Sequence edits in a minibinder against inorganic diphosphatase

The target is inorganic diphosphatase from Mesangiospermae.

Target sequence: MIIAFLPLRCTMKWNYGLLPQTWEDPSSANPEVEGAFGDNDPVDVVEIGSTSAKVGEVLRVKPLATLALIDEGQLDWKIIAVSLDDPRCSLVDDVHDIEKYFPATLTAISEFFRDYKIYDGIPGNKFGLGNKPANKDYAVKVIRETNEAWTKLVTRSIPAGELSLA

Starting binder sequence: QDLLERAGELVPSERQGKALAEVINASRAKGKSSKRTFLRKARELADLLSAEDQEAMAEADAEEDEDRALEILRPFLHRQFGILLKRQ

Modelled complex:
Amino acid sequence: MIIAFLPLRCTMKWNYGLLPQTWEDPSSANPEVEGAFGDNDPVDVVEIGSTSAKVGEVLRVKPLATLALIDEGQLDWKIIAVSLDDPRCSLVDDVHDIEKYFPATLTAISEFFRDYKIYDGIPGNKFGLGNKPANKDYAVKVIRETNEAWTKLVTRSIPAGELSLA
Amino acid sequence: QDLLERAGELVPSERQGKALAEVINASRAKGKSSKRTFLRKARELADLLSAEDQEAMAEADAEEDEDRALEILRPFLHRQFGILLKRQ
């Protein structure tokens, strides 16, 4: 699966942004993630390649894994992906390849999202799914489900209209 | 399945993609004020709007009304780019 992601301006060590046409439904409890509800936002992507993305450039990325961040009681999926332009892209296909070609990267990402609100006086976050990254197939399922939720939202709220989803 | 593979076709130029990212950041980053910068970035998307919405956007810009500009852009961003912004 190849997805397109919109980088946002951030101070994070990795490229970070959102996945268009996704929605984390705040009325939907996820029994696989401790019954947590969605955070009413698009799904977020952490792109681990070596090249800093330009804000305003849509990047084509390959999903590798996902983290089930529970942030202030809300489910906040982080898709771990690699740019098609990274020379290591052809060498990684799934979560178990990440440590070999991007050593210590999953640990660093997990620690960042666990801790980034402590400065603001909020206790450290936790992760669902046993505090472990889920594999590519799970990440693809999350992307598919959140795209389906987005589709249901927009067909109920506004006509599908002139958007091409092909 | 190449779900969302075509999302790059929804953003017609690098300039418009940059403006889109800034509008999204402004929508998500509560409590920060950069009204002139936000309205300038929103204006870079204005030529993709209907004539009615372009007129409404010009009025919001003249009044430096960031909230009104966001409410004009929300339905457009859903329709044109598949991007959901929360109401404030």
């Amino acid at each position: 699966m190849i997805i397109a992601f919109l980088p946002l301006r951030c101070t994070m060590k990795w490229n970070y942004g959102l996945l268009p046409q996704t929605w984390e439904d705040p009325s939907s409890a996820n029994p696989e993630v401790e019954g947590a509800f969605g955070d009413n936002d698009p799904v977020d992507v952490v792109e681990i390649g070596s090249t800093s993305a330009k804000v305003g450039e849509v990047l084509r990325v390959k999903p590798l894994a996902t983290l089930a961040l529970i942030d202030e009681g809300q489910l906040d999926w982080k898709i771990i992906a690699v740019s098609l332009d990274d020379p290591r892209c052809s060498l990684v296909d799934d979560v178990h390849d990440i440590e070999k070609y991007f050593p210590a990267t999953l640990t660093a990402i997990s620690e960042f999202f666990r801790d980034y609100k402590i400065y603001d006086g909020i206790p450290g976050n936790k992760f669902g799914l046993g505090n472990k990254p889920a594999n590519k197939d799970y990440a693809v399922k999350v992307i598919r489900e959140t795209n389906e939720a987005w589709t249901k939202l927009v067909t109920r709220s506004i006509p599908a209209g002139e958007l091409s989803l092909a | 399945q190449d779900l969302l593979e075509r999302a790059g076709e929804l953003v017609p130029s690098e300039r418009q993609g940059k403006a889109l990212a800034e509008v999204i950041n402004a929508s998500r980053a509560k409590g920060k004020s950069s009204k002139r910068t936000f309205l300038r970035k929103a204006r870079e998307l204005a030529d993709l709007l209907s004539a009615e919405d372009q007129e409404a956007m010009a009025e919001a810009d003249a009044e430096e009304d960031e909230d009104r500009a966001l409410e004009i852009l929300r339905p457009f961003l859903h329709r044109q780019f598949g991007i959901l912004l929360k109401r404030q």

All structures and binding outcomes here are computed predictions; none comes from an experiment.

1. The first mutant has glycine in place of Ala21 and histidine in place of Glu22, in the binder's first helix. Ala21 grazes target Pro7, Leu8, Val55 and Gly56; Glu22 has no lasting partner. Predicted binding is weaker, so the starting design remains the parent sequence. The model cannot place the mutant reliably, perhaps because glycine loosens the helix.

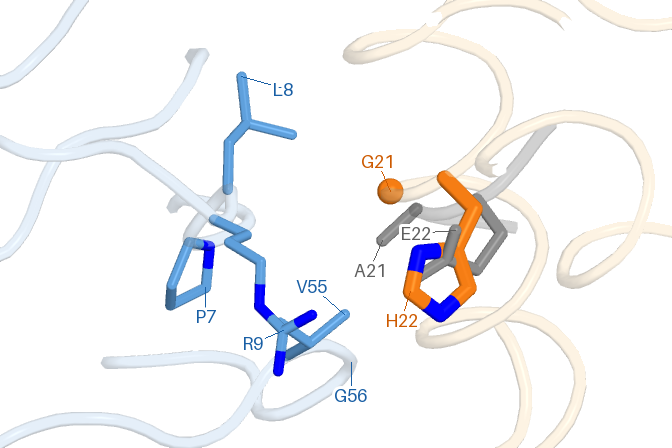
Binder Gly21 and His22 near target Pro7, Leu8, Arg9, Val55 and Gly56, with old side chains gray, new ones orange and target residues blue. In every panel, a dashed line is a polar contact in that particular model; the discussion ignores those that don't recur across predictions.

2. In the same helix, leucine replaces Glu14, which brushes target Lys54 and Gly56, and tyrosine replaces Asn25, which rests on target Leu8. The calculation disfavors the pair. No dependable complex emerges, so contacts cannot tell us why.

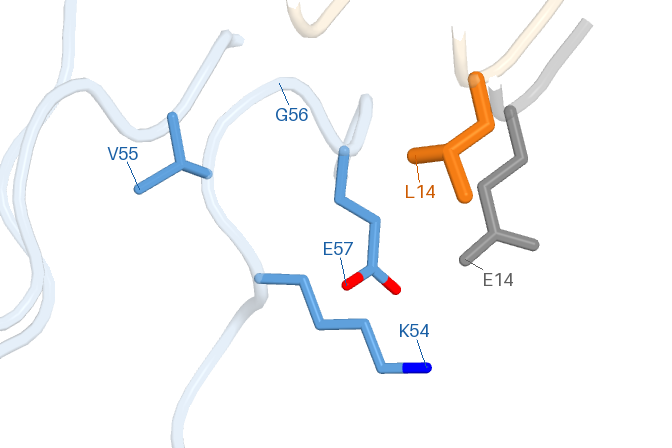
Leucine in place of binder Glu14, with target Lys54 to Glu57.

3. Phenylalanine goes in place of Arg6, which has no regular contact from the binder's N-terminal loop, and threonine in place of His78, which skims target Trp150, Ile158 and Leu163 from the fourth helix. This mutant is predicted to bind more tightly and becomes the parent sequence. The binder shifts, setting Phe6 against target Pro20 and Val58 and Thr78 against target Val154, while binder Asp2 gains a salt bridge to target Arg144. An aromatic ring plausibly suits that nonpolar patch, though either edit could be responsible.

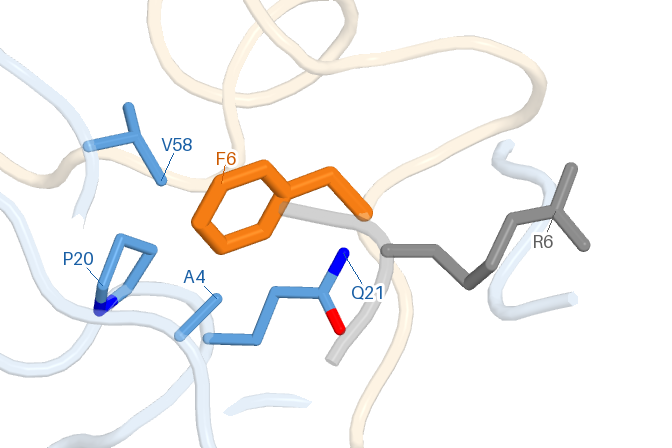
Phenylalanine in place of binder Arg6 near target Pro20 and Val58, with the old binder overlaid on the new pose.

4. Isoleucine replaces Ala21, now against target Leu8, and asparagine replaces Ile83, which lies on target Leu18 and Pro20 from the binder's C-terminal loop. By the model, binding is much less likely. The placement is uncertain; crowding at 21 and lost hydrophobic contact at 83 are both possible causes.

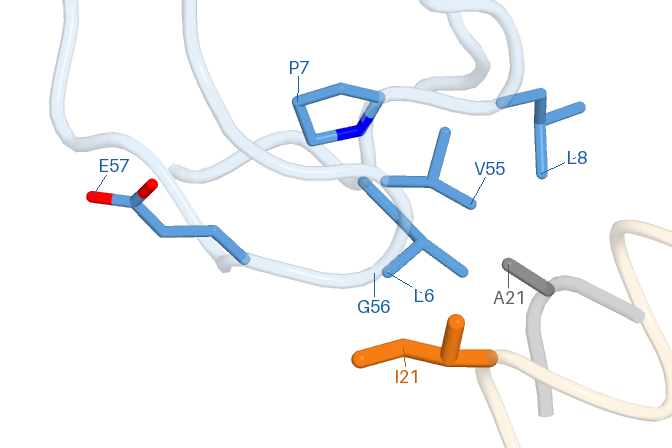
Isoleucine in place of binder Ala21, overlaid on the parent pose near target Leu6, Pro7, Leu8 and Val55.

5. This mutant carries leucine in place of Ala7, in light contact with target Gln21, and glutamate in place of Leu20, which leans on target Leu6. The combination is computed to be very unfavorable. It has no well-defined position on the target, and I suspect the cost of pressing a carboxylate against a leucine.

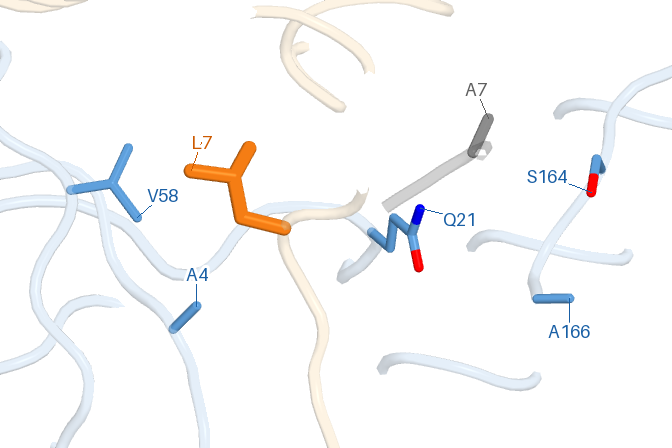
Leucine in place of binder Ala7, overlaid on the parent pose near target Ala4, Gln21 and Val58.

6. Glutamine takes the place of Ala21, beside target Leu8, and isoleucine that of Leu84, which contacts target Trp23, Trp150 and Leu153. Predicted binding is far weaker, with no trustworthy arrangement. Smaller and larger residues at binder position 21 have now all lost out, suggesting alanine fits there, but each comes with a second edit.

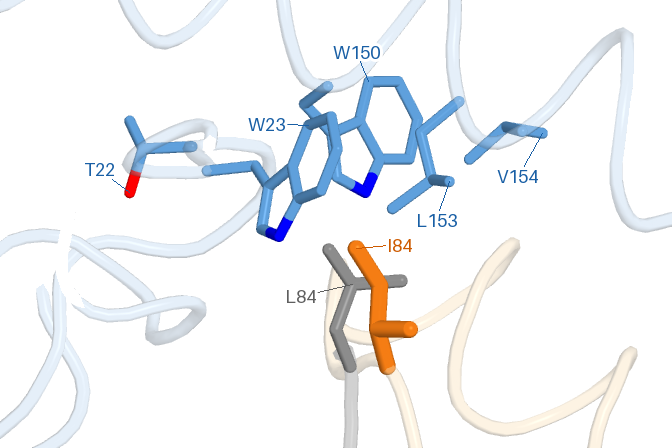
Isoleucine in place of binder Leu84, with target Trp23, Trp150 and Leu153.

7. Proline replaces Ala7, at the edge of target Gln21, and aspartate replaces Glu9, which has no consistent partner. The calculation strongly favors this mutant, and both edits are carried forward. Pro7 settles against target Gln21, Asp9 stays free, and binder Thr78 leaves target Val154. Proline may stiffen the loop in its bound shape, although its effect is not separated from that of Asp9.

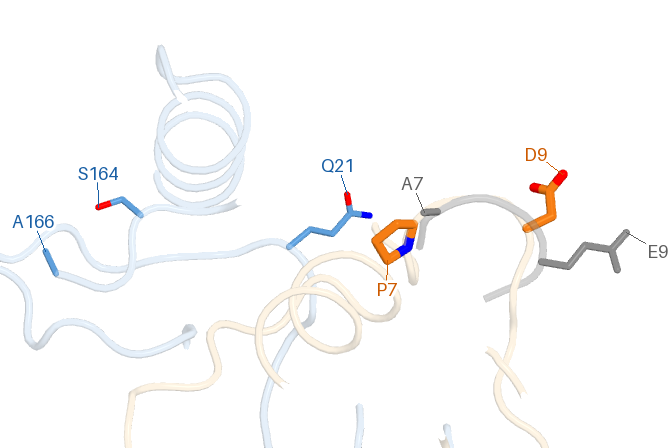
Proline and aspartate in place of binder Ala7 and Glu9, with target Gln21, Ser164 and Ala166.

8. Valine goes in place of Lys18, which just reaches target Val55 and Gly56, and arginine in place of Glu71, which holds no target contact. The pair is computed to be favorable and joins the parent sequence. Contacts are essentially unchanged and leave the gain unexplained.

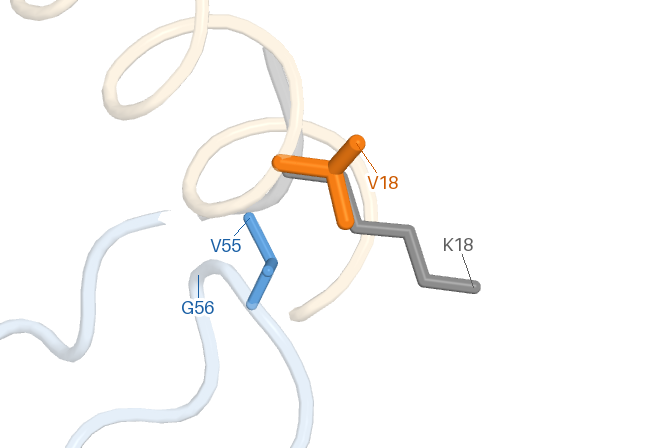
Valine in place of binder Lys18, with target Val55 and Gly56.

9. Tyrosine replaces Pro75, which sits against target Leu165 from the fourth helix. The mutant is predicted to bind much more weakly. Tyr75 meets target Leu163 instead, and binder Thr78 loses its contact with target Trp150. The bulky ring probably disturbs how this helix seats.

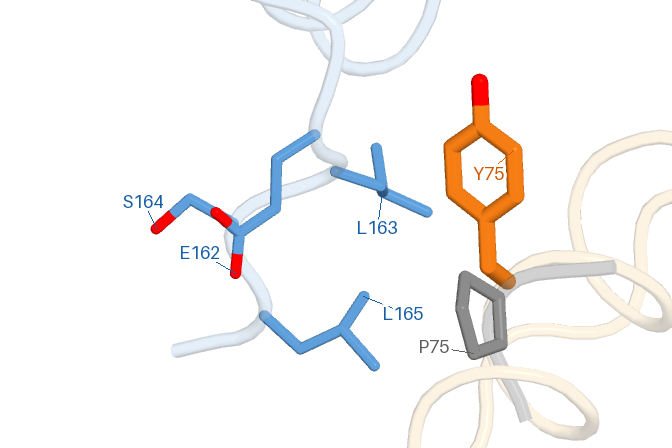
Tyrosine in place of binder Pro75, with target Glu162 to Leu165.

10. The single edit here is methionine in place of Ile83, the neighbor of target Leu18 and Pro20. The model finds binding less likely. Met83 keeps both partners, so hydrophobicity alone seems insufficient; the stiffer, branched isoleucine may fit them more closely.

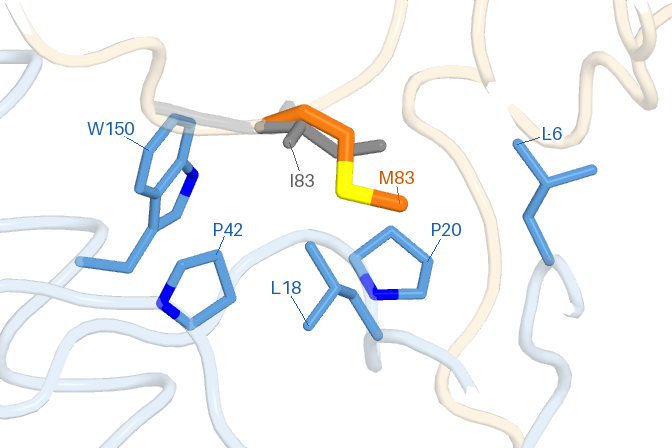
Methionine in place of binder Ile83, with target Leu18, Pro20 and Pro42.

11. Isoleucine stands in place of Leu20, which contacts target Leu6. Predicted binding weakens. Ile20 still meets that leucine, while binder Lys86 stays against target Asp41 but loses their salt bridge. Branching next to the backbone may suit this helical position less well.

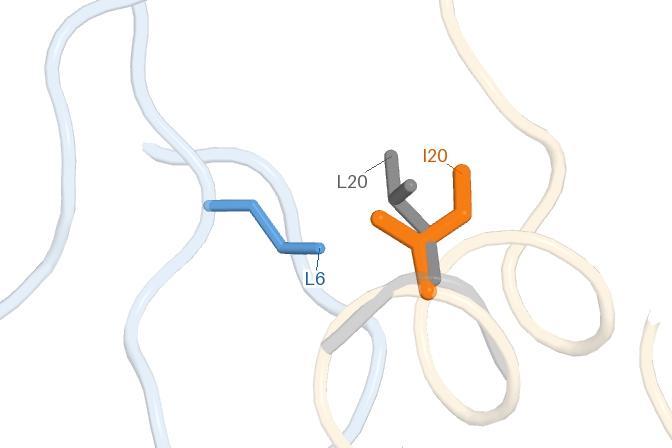
Isoleucine in place of binder Leu20, with target Leu6.

12. Glutamine replaces Leu84, which in the current parent sequence lies against target Asn40 and Leu163. The edit is strongly disfavored by the calculation. Gln84 moves to target Leu153, and binder Thr78 comes off target Trp150. A polar amide is probably a poor match for these largely nonpolar surroundings.

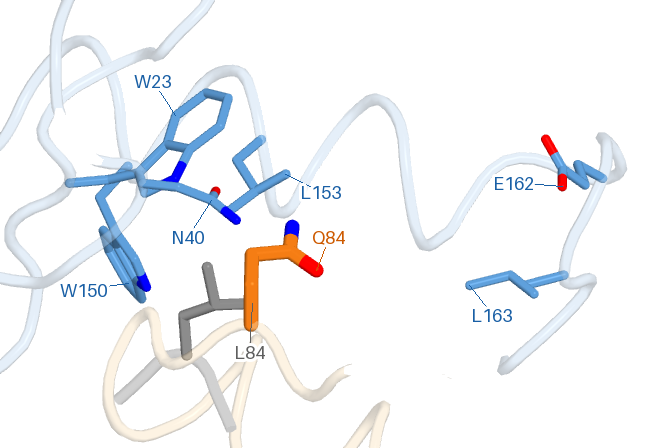
Glutamine in place of binder Leu84, with target Asn40, Trp150, Leu153 and Leu163.

13. Glutamine goes in place of Phe6, which covers target Pro20 and Val58, and serine in place of Pro7, which rests on target Gln21. Much weaker binding is predicted. Gln6 finds no stable partner, Ser7 only brushes target Gln21, and the binder shifts, its Asp2 losing a backbone hydrogen bond to target Ile2 and the salt bridge to target Arg144. Together, the two rings appear to anchor the N-terminal loop.

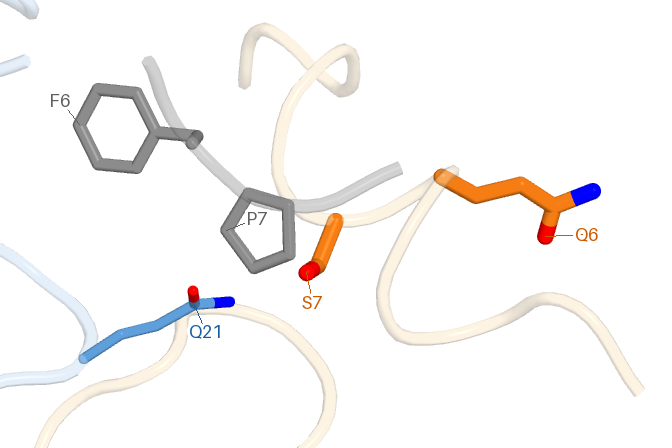
Glutamine and serine in place of binder Phe6 and Pro7 near target Gln21, with the old binder overlaid on the new pose.

14. Isoleucine replaces Pro12, a loop residue touching target Val58. This is computed to be highly unfavorable. Ile12 makes no lasting contact, and the binder's first two residues lose their hold on target Ile2 and Arg144. Proline likely sets a backbone path on which the preceding loop depends.

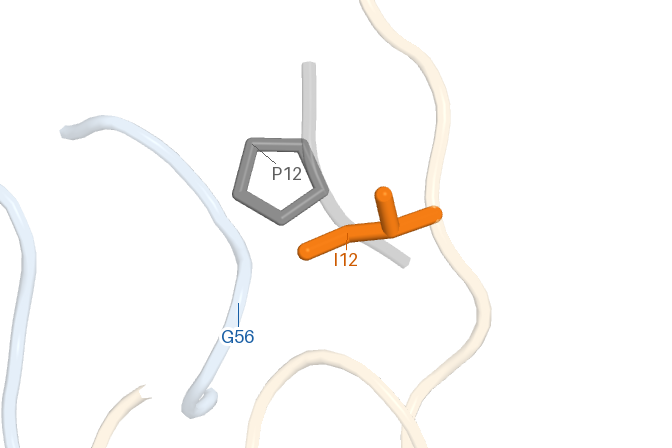
Isoleucine in place of binder Pro12 near target Gly56, with the old binder overlaid on the new pose.

15. Glycine replaces Arg79, which hydrogen-bonds to the backbone of target Val154, and glutamine replaces Ile83, on target Leu18 and Pro20. The mutant is far less likely to bind, by the model, and cannot be positioned with confidence. Glycine gives up the side-chain bond and may fray the fourth helix, while glutamine brings polarity to a hydrophobic site; either could matter.

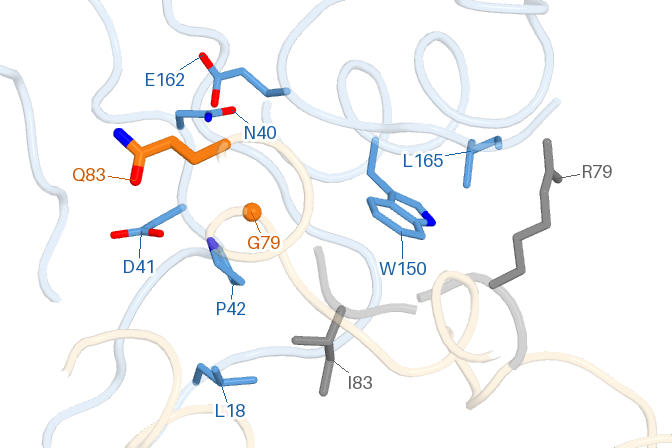
Glycine and glutamine in place of binder Arg79 and Ile83, overlaid on the parent pose near target Leu18, Pro42 and Trp150.

16. Arginine takes the place of Gln80, a fourth-helix residue without a regular target partner. Predicted binding is stronger, and the mutant becomes the parent sequence. Arg80 has no persistent contact either, so the interface offers no direct explanation.

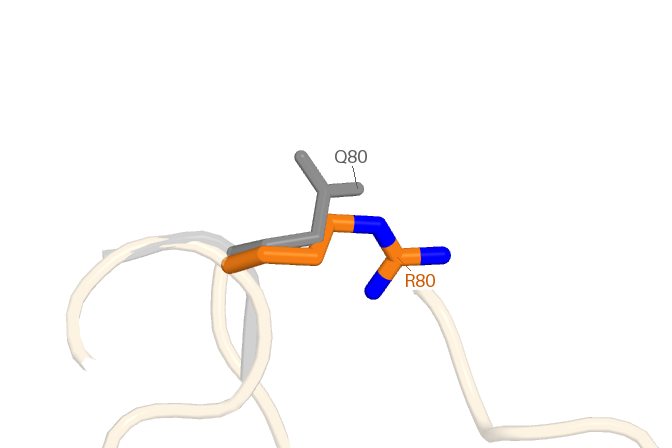
Arginine in place of binder Gln80, with no target residue near enough to draw.

17. Methionine replaces Leu3, which contacts target Ile2, and phenylalanine replaces Arg28, which lies along target Leu18 and forms salt bridges with target Asp41 and Asp44. The calculation heavily disfavors the pair. Met3 only grazes target Met1 and Ile2, and Phe28 keeps the leucine contact but cannot pair with the acids. Losing that charge is a likely cost, though the methionine may contribute.

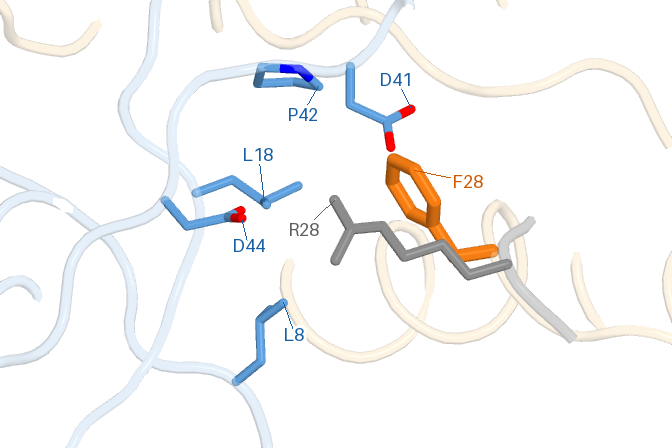
Phenylalanine in place of binder Arg28, with target Leu18, Asp41 and Asp44.

18. Aspartate goes in place of Leu4, whose backbone hydrogen-bonds to target Ile2 and Ala4 while its side chain meets target Leu19 and Asn147. The mutant is predicted to bind far more weakly. Of those partners Asp4 retains only Ile2, and binder Asp2 and Glu5 lose hydrogen bonds too. The leucine seems to pin this stretch in register, as a short, charged side chain would not.

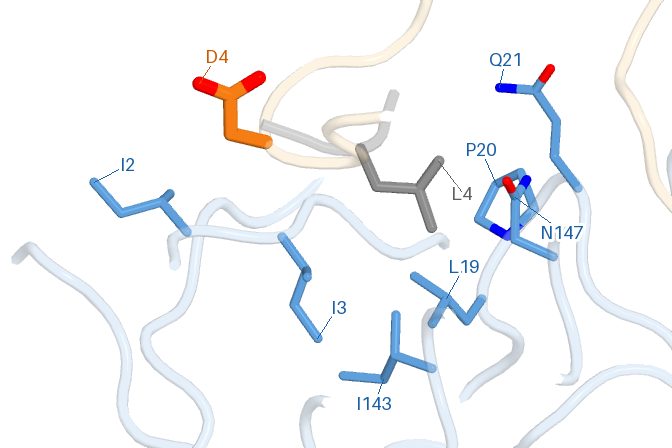
Aspartate in place of binder Leu4, with target Ile2, Leu19 and Asn147.

The best design is mutant 16, predicted to bind much more tightly than the start and with a confidently modelled interface. It carries the edits Phe6, Pro7, Asp9, Val18, Arg71, Thr78 and Arg80.

Final sequence: QDLLEFPGDLVPSERQGVALAEVINASRAKGKSSKRTFLRKARELADLLSAEDQEAMAEADAEEDEDRALRILRPFLTRRFGILLKRQ

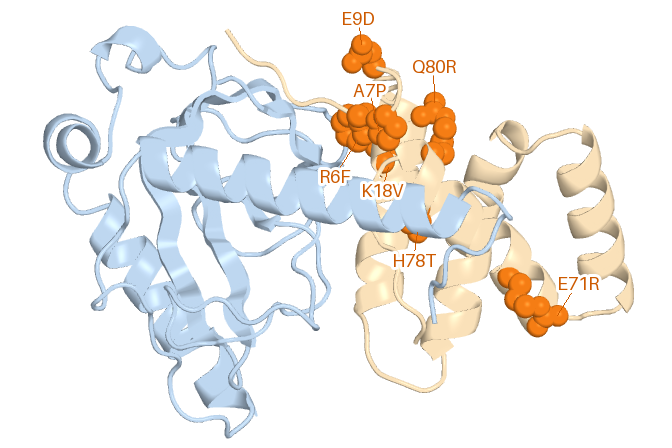
The final complex, with the target pale blue, the binder pale orange and side chains that differ from the start as orange spheres.

The predictions favor a binder whose N-terminal loop pairs its backbone with target Ile2 and Ala4 and is held there by nonpolar side chains: leucine at 4 against target Leu19, phenylalanine at 6 over target Pro20 and Val58, and prolines at 7 and 12 against target Gln21 and Val58. Acidic residues at binder positions 2 and 5 complement target Arg144 and Arg60.

In the first helix, the model prefers leucine at 20 on target Leu6 and, judging from paired edits, alanine at 21 and arginine at 28, the latter facing target Asp41 and Asp44. Toward the C-terminus, it favors proline at 75 on target Leu165, isoleucine at 83 on target Leu18 and Pro20, and leucine at 84, close to the backbone bond between binder Gly82 and target Gln21. The calculations argue against polar or charged residues at the hydrophobic anchors, against replacing the interface prolines, and against even conservative swaps at binder positions 20 and 83.